Antibody variants against a phosphotransferase system IIA subunit

The surface this binder covers is almost entirely helical, with hydrophobic side chains lying among polar and charged ones. It belongs to the lactose/cellobiose-specific IIA subunit of the phosphotransferase system (PTS) from Bacillota, and the binder is an antibody Fv.

Target sequence: METEQVAFSIILHAGDARSHALEALRYARDHKFTEADESMAQAKIQLIAAHQIQTELLQAEARGGKQEINLLLIHAQDHLMTAILAKDLIEEMILMFKK

Starting design: VH: QITLKESGPTLVKPTQTLTLTCTVSGFSLKDDNVHWIRQPPGKALEWLGVIFFEGGKYYNAAFMSRLTITKDNSKNQVVLTMNNMDPVDTATYYCARSKNFAGGMDYWGQGTLVTVSS VL: DIQMTQSPSSLSASVGDRVTITCKASQDILFFLAWYQQKPGKAPKLLIYDASKRATGVPDRFSGSGYGTDFTFTISSLQPEDIATYFCQQVFIADSTFGQGTKLEIK

Predicted complex (target, then binder):
């Protein structure tokens, strides 16, 4: 896998996760908690996919493949970390709406 | 009702630049993603790229050097620009919506056949 | 790129038959696979996402299954309006890729 494909794939799954989490928050604001929980489950699934892609990159490097670090790969990590944070915060916000 | 419609030239000469416009209705470009896909006659679909709701753009590596996707949220338009057209680029070009990339493209335009020949 | 290989490339079946199409990924894509229907002269239509979930408005006779590299698409009882070409698509890794298609004919 090329470094650009890895970075792009991480960005895509992280973006999907953020989108699902924001949709869950909108559902929770409307008291549609079943739909909110489904959207949060999808957000978690997308983060698992992004992490799997990242893990495969690390395993390839451990087997002697040299990975090129560039701005695009760093940018992909920013997307992943911010998506994880958004998911965690929205999870707490949804609990607040369930009261 | 969600719709997408591709518009632009149907005949392009080799080396020219193709510009196609996807006009959308029934959803906001601020909320959803738009992809470009092409299908050469009798061949498989080829994913060209996507523009995300927040403006991020990602292109298939095989086309990256000559492909640009832009959008204007207020006009409900997504524009594909593809430089240096060649007869092998003859295909039906589609735009399609996704709410999430991994969830697939749930609404497609009707497609427009672009023929590249002298 | 992840190569998606469909089998068969074409098939012919009678109304009411159970039809099965397979799609094989060249590497693990978990369940990030979609199935599309393309009727003659028309754009593709999404039928299945996440390997097994039906898109909105898709009849129950359409189903999908699989995980990893081997995926199956099934029409439980073929209808006349199901004449189409069917495609799989992997959506796990960018540059997303499609299978070559399976042409389904009636009779």

Structures and outcomes alike are computed, so each verdict rests on a predicted interface rather than a laboratory measurement. Binder residues are marked heavy or light and numbered sequentially along each chain, not by an antibody scheme.

At the start, the heavy chain covers target F8, L12 and D16, while the light chain reaches from target Q5, S9 and H13 across to I45, A49 and I53. Each mutant is made from the incumbent, the best design so far, and compared with it.

Q: What does light F92Y do in CDR-L3?

A: It ranks about the same, and the starting design remains the incumbent. The phenylalanine rests against target A49 and I53, with a backbone hydrogen bond to target H13. Tyrosine keeps that bond and the I53 contact but no longer packs against A49. The added hydroxyl seems tolerated without offering an advantage.

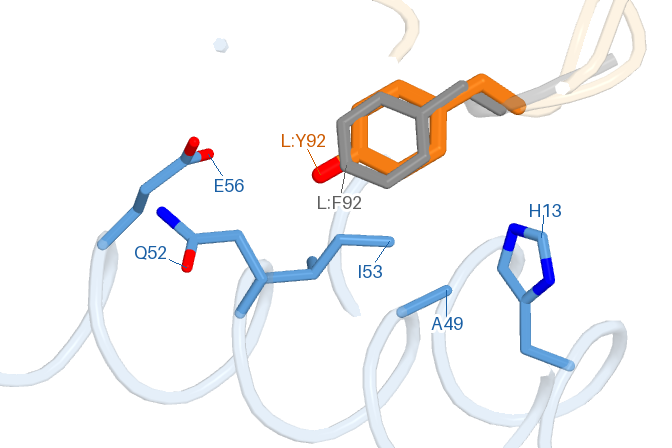
Light F92Y, with the old side chain in gray, the new one in orange, and target H13, A49, Q52, I53 and E56 in blue. These views use one predicted model apiece and draw its polar contacts as dashes; only those that persist from model to model count as bonds in the text.

Q: How does light F92V fare at the same position?

A: It ranks far worse and is set aside. The mutant cannot be placed reliably on the target, so its contacts are unknown. Since tyrosine is tolerated, a likely reason is that short, branched valine cannot fill the space a ring occupies beside target A49 and I53.

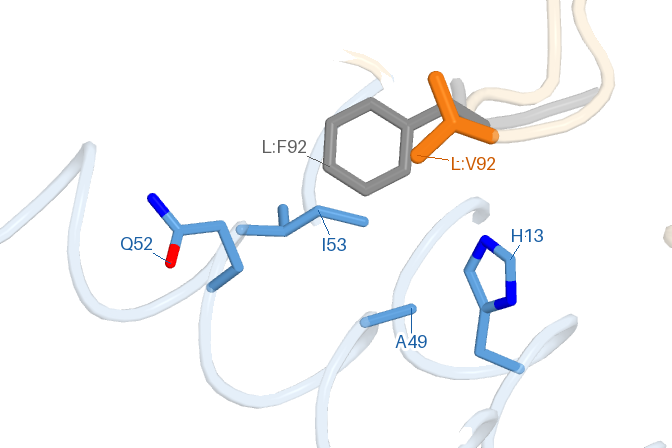
Light F92V with target H13, A49, Q52 and I53.

Q: What happens with heavy N100D, in CDR-H3?

A: Binding is predicted to weaken, so asparagine stays. It lies against target D16 and hydrogen-bonds to target S19. Aspartate has nearly the same shape but would put a negative charge beside an acidic residue and remove a hydrogen-bond donor. That explanation is tentative, because the mutant's position on the target is uncertain.

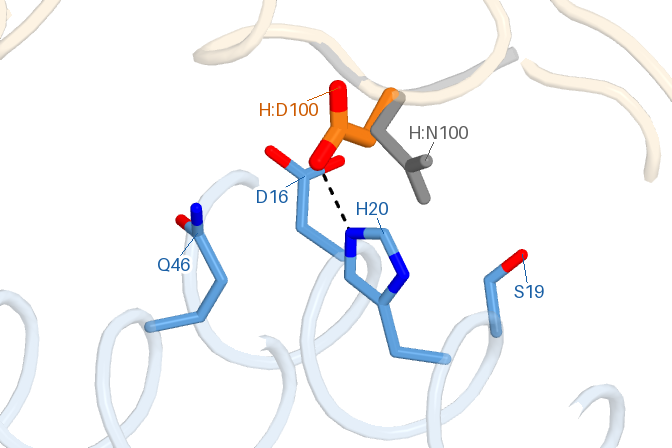
Heavy N100D with target D16, S19, H20 and Q46.

Q: And heavy F101Q, one residue along?

A: The calculation strongly disfavors it, and it is dropped. The phenylalanine covers target L12 and makes a backbone hydrogen bond to target D16. No dependable structure emerges for the mutant, but flexible, polar glutamine is probably a poor substitute for a ring against leucine.

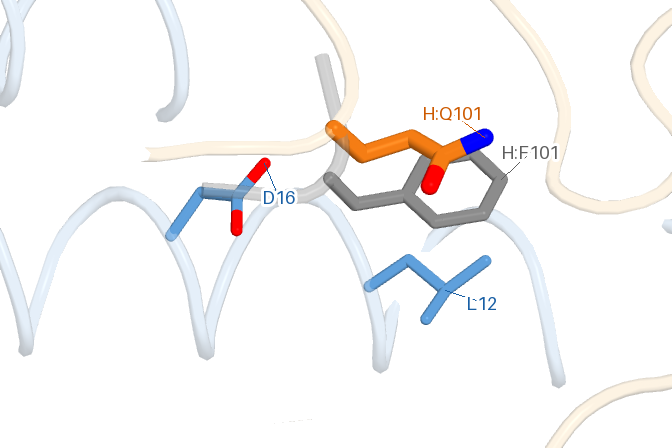
Heavy F101Q with target L12 and D16.

Q: What is the effect of light F32R, in CDR-L1?

A: It is predicted to destabilize the complex greatly, leaving the incumbent in place. The original ring sits among target H13, I45 and A49. Arginine would bring a charge into this largely nonpolar spot, where shedding its water may be costly, though the modelled arrangement is too uncertain to show this.

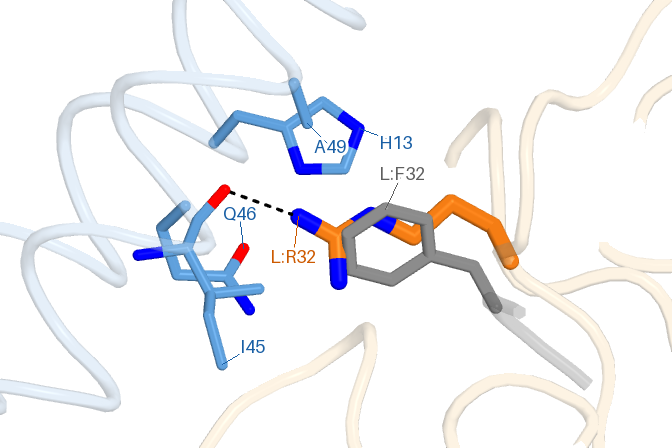
Light F32R with target H13, I45, Q46 and A49.

Q: How does light D50R, a charge reversal in CDR-L2, compare?

A: It ranks worse and is not kept. The aspartate only grazes target Q42, and the mutant has no trustworthy placement, so the contacts do not explain the loss. Either the greater bulk or the opposite charge could be responsible.

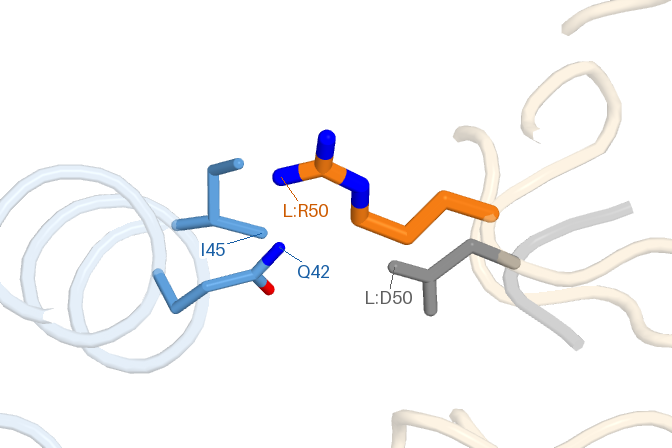
Light D50R with target Q42 and I45.

Q: What comes of light F31P, in CDR-L1?

A: It is predicted to strengthen binding, and this mutant becomes the incumbent. Phenylalanine packs against target I45, whereas proline only brushes it, so direct contact does not account for the gain. Proline restricts the backbone and may hold the loop in a shape that suits this helix.

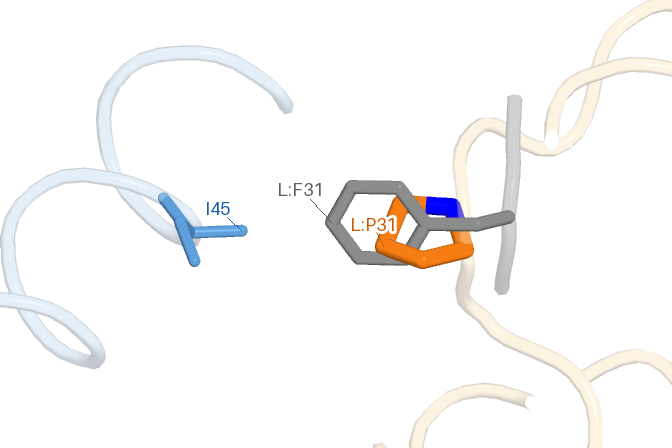
Light F31P with target I45.

Q: Where does light A94L, in CDR-L3, rank?

A: It comes out about level with the incumbent, so alanine stays. Both residues make backbone hydrogen bonds to target Q5 and S9 and lie against target F8. Leucine also reaches target L12, but neighboring light I93 loses its contact with target Q5. The gain and loss may offset each other.

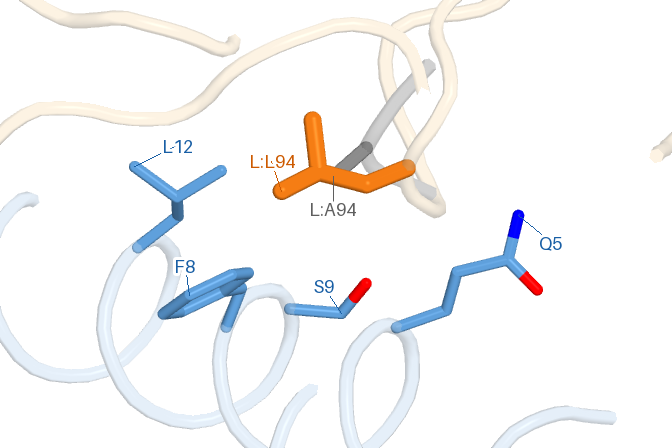
Light A94L with target Q5, F8, S9 and L12.

Q: What does light F32D do, next to the new proline?

A: It ranks far worse and is discarded. In the incumbent, the ring contacts target H13, I45, Q46 and A49; with aspartate, the binding arrangement is unresolved. Both charges fare badly here, which suggests that losing the ring matters more than the sign of the charge.

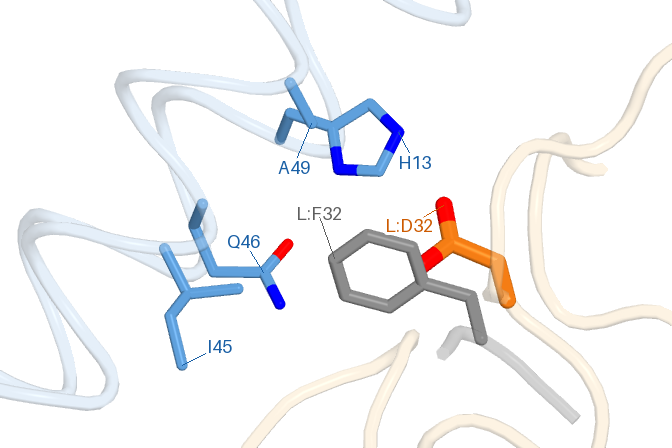
Light F32D with target H13, I45, Q46 and A49.

Q: How does heavy A102F fare in CDR-H3?

A: The calculation strongly favors it, and it joins light F31P in the incumbent. Alanine offers a backbone hydrogen bond to target D16. Phenylalanine gives this up but packs against target L12, H13, D16 and Q46, probably filling space that a methyl group leaves empty.

The surrounding interface shifts too. Heavy N100 trades packing against target D16 for a hydrogen bond to it, while heavy F101 loses its backbone bond to that residue. Light D28 gains a backbone hydrogen bond to target Q52, and light L30 moves its packing from target Q52 to I48. These adjustments may contribute to the predicted gain.

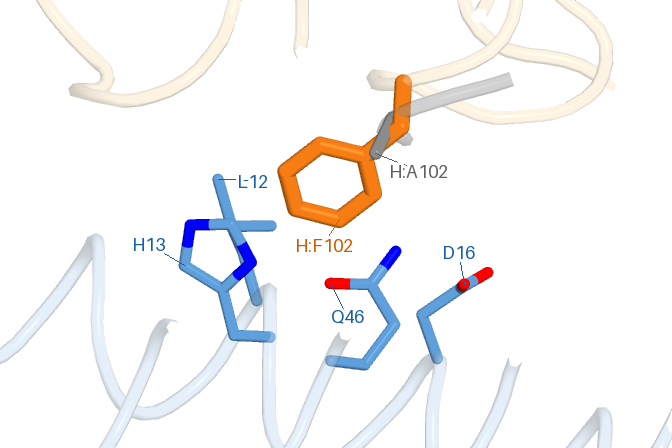
Heavy A102F with target L12, H13, D16 and Q46.

Q: What about heavy N100V, in the same loop?

A: Predicted binding is much weaker, and the incumbent stands. The asparagine now hydrogen-bonds to target D16, which a valine side chain cannot do. The mutant's structure is unreliable, but the valine and aspartate results together suggest that this position needs a hydrogen-bond donor facing the carboxylate.

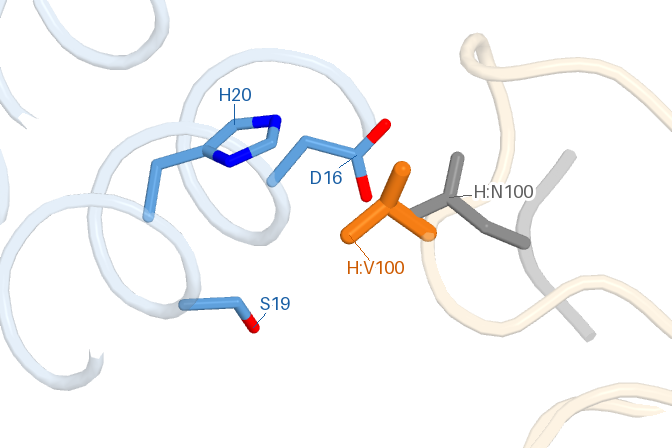
Heavy N100V with target D16, S19 and H20.

Q: What happens with light I93L, in CDR-L3?

A: It ranks better and is carried forward with light F31P + heavy A102F. Isoleucine touches target M1, Q5 and I53, while leucine retains only Q5 and I53, so the contacts give no clear reason. Leucine branches farther from the backbone and may fit here with less strain.

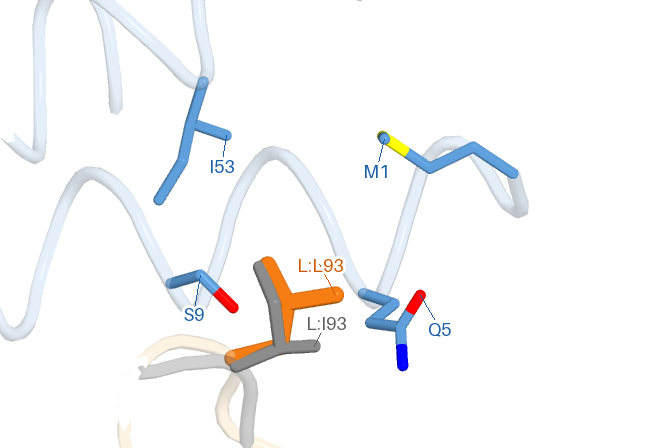
Light I93L with target M1, Q5, S9 and I53.

Q: And light F92H, just beside it?

A: It is predicted to destabilize the complex, so phenylalanine stays. That ring now lies against target A49, Q52 and I53 and has its backbone bond to target H13. Histidine keeps the backbone bond, adds hydrogen bonds to target H13 and Q52, and packs against H13, A49 and I53. The new bonds may not repay the cost of burying a smaller, more polar ring. Tyrosine, tolerated earlier, preserves the benzene ring.

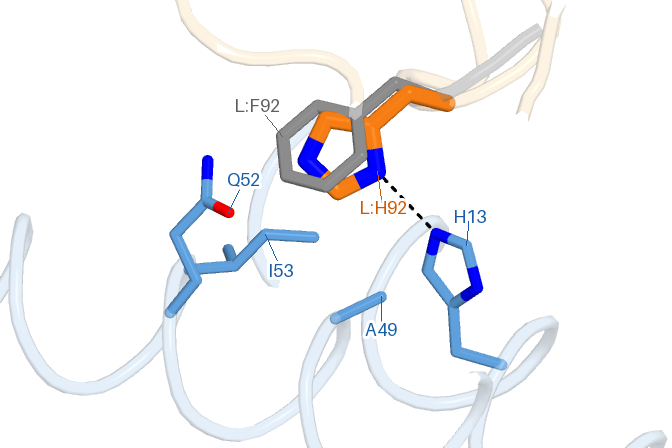
Light F92H with target H13, A49, Q52 and I53.

Q: What is the effect of light K53Y, in CDR-L2?

A: This mutant ranks far worse and is left behind. Lysine and tyrosine both merely skim target Q42, although elsewhere light D28 stops packing against target Q52. Such small differences do not readily explain so large a drop. The lysine's charge may matter in ways that direct contacts do not reveal.

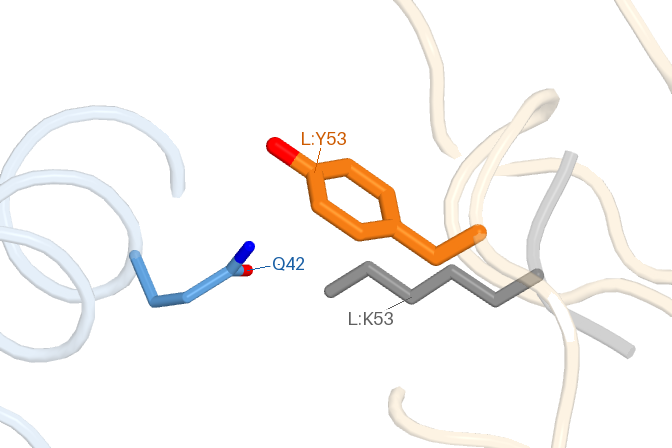
Light K53Y with target Q42.

Q: How does light F32I, in CDR-L1, compare with the incumbent?

A: It is strongly disfavored by the calculation and is not adopted. Phenylalanine spans target H13, I45, Q46 and A49, but isoleucine holds only I45, and light L93 also loses its contact with target Q5. Alongside arginine and aspartate, this suggests that being hydrophobic is not enough: the site appears to need a broad, flat ring.

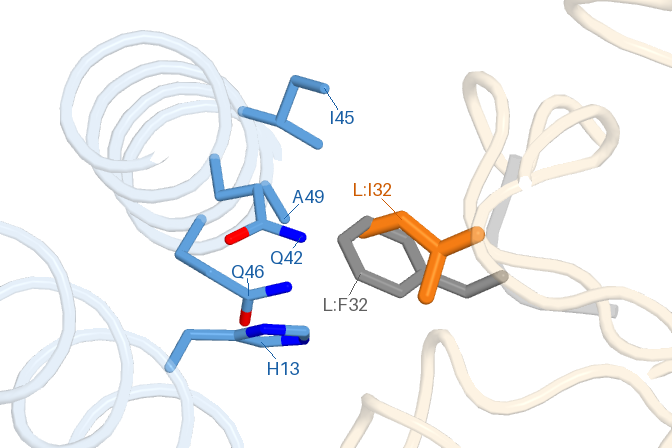
Light F32I with target H13, Q42, I45, Q46 and A49.

The best design overall is light F31P + heavy A102F + light I93L. It ranks far better than the start, and its interface is predicted with confidence.

Final design: VH: QITLKESGPTLVKPTQTLTLTCTVSGFSLKDDNVHWIRQPPGKALEWLGVIFFEGGKYYNAAFMSRLTITKDNSKNQVVLTMNNMDPVDTATYYCARSKNFFGGMDYWGQGTLVTVSS VL: DIQMTQSPSSLSASVGDRVTITCKASQDILPFLAWYQQKPGKAPKLLIYDASKRATGVPDRFSGSGYGTDFTFTISSLQPEDIATYFCQQVFLADSTFGQGTKLEIK

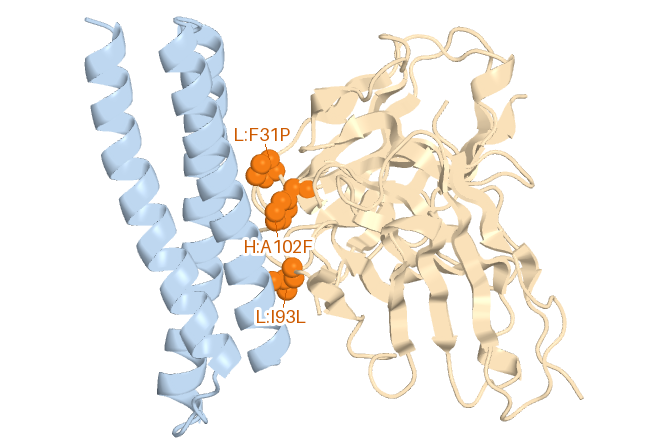
The whole final complex, with the target in pale blue, the binder in pale orange, and the side chains that differ from the start as orange spheres.

Against this target, the predictions favor aromatic rings laid on the helical surface. Heavy F101 covers target L12, heavy F102 bridges target L12, H13, D16 and Q46, and light F32 spans target H13, I45, Q46 and A49. Light position 92, beside target I53, does about equally well with phenylalanine or tyrosine. Facing target D16, the preferred residue at heavy position 100 is asparagine, probably as a neutral hydrogen-bond donor.

Around this core, the calculation prefers proline at light position 31 and leucine at light position 93. Light position 94, which hydrogen-bonds through the backbone, accepts alanine or leucine. Heavy F52 and Y58 on target F8, and light D95 on target Q5, also belong to the modelled interface, though no mutant tests them.

The predictions argue against replacing the core rings with charged, smaller aliphatic or markedly more polar side chains, even when new hydrogen bonds form, and against an acidic or nonpolar residue at heavy position 100. They also favor keeping light D50 and K53, where the substitutions tried rank lower despite how little these residues touch the target.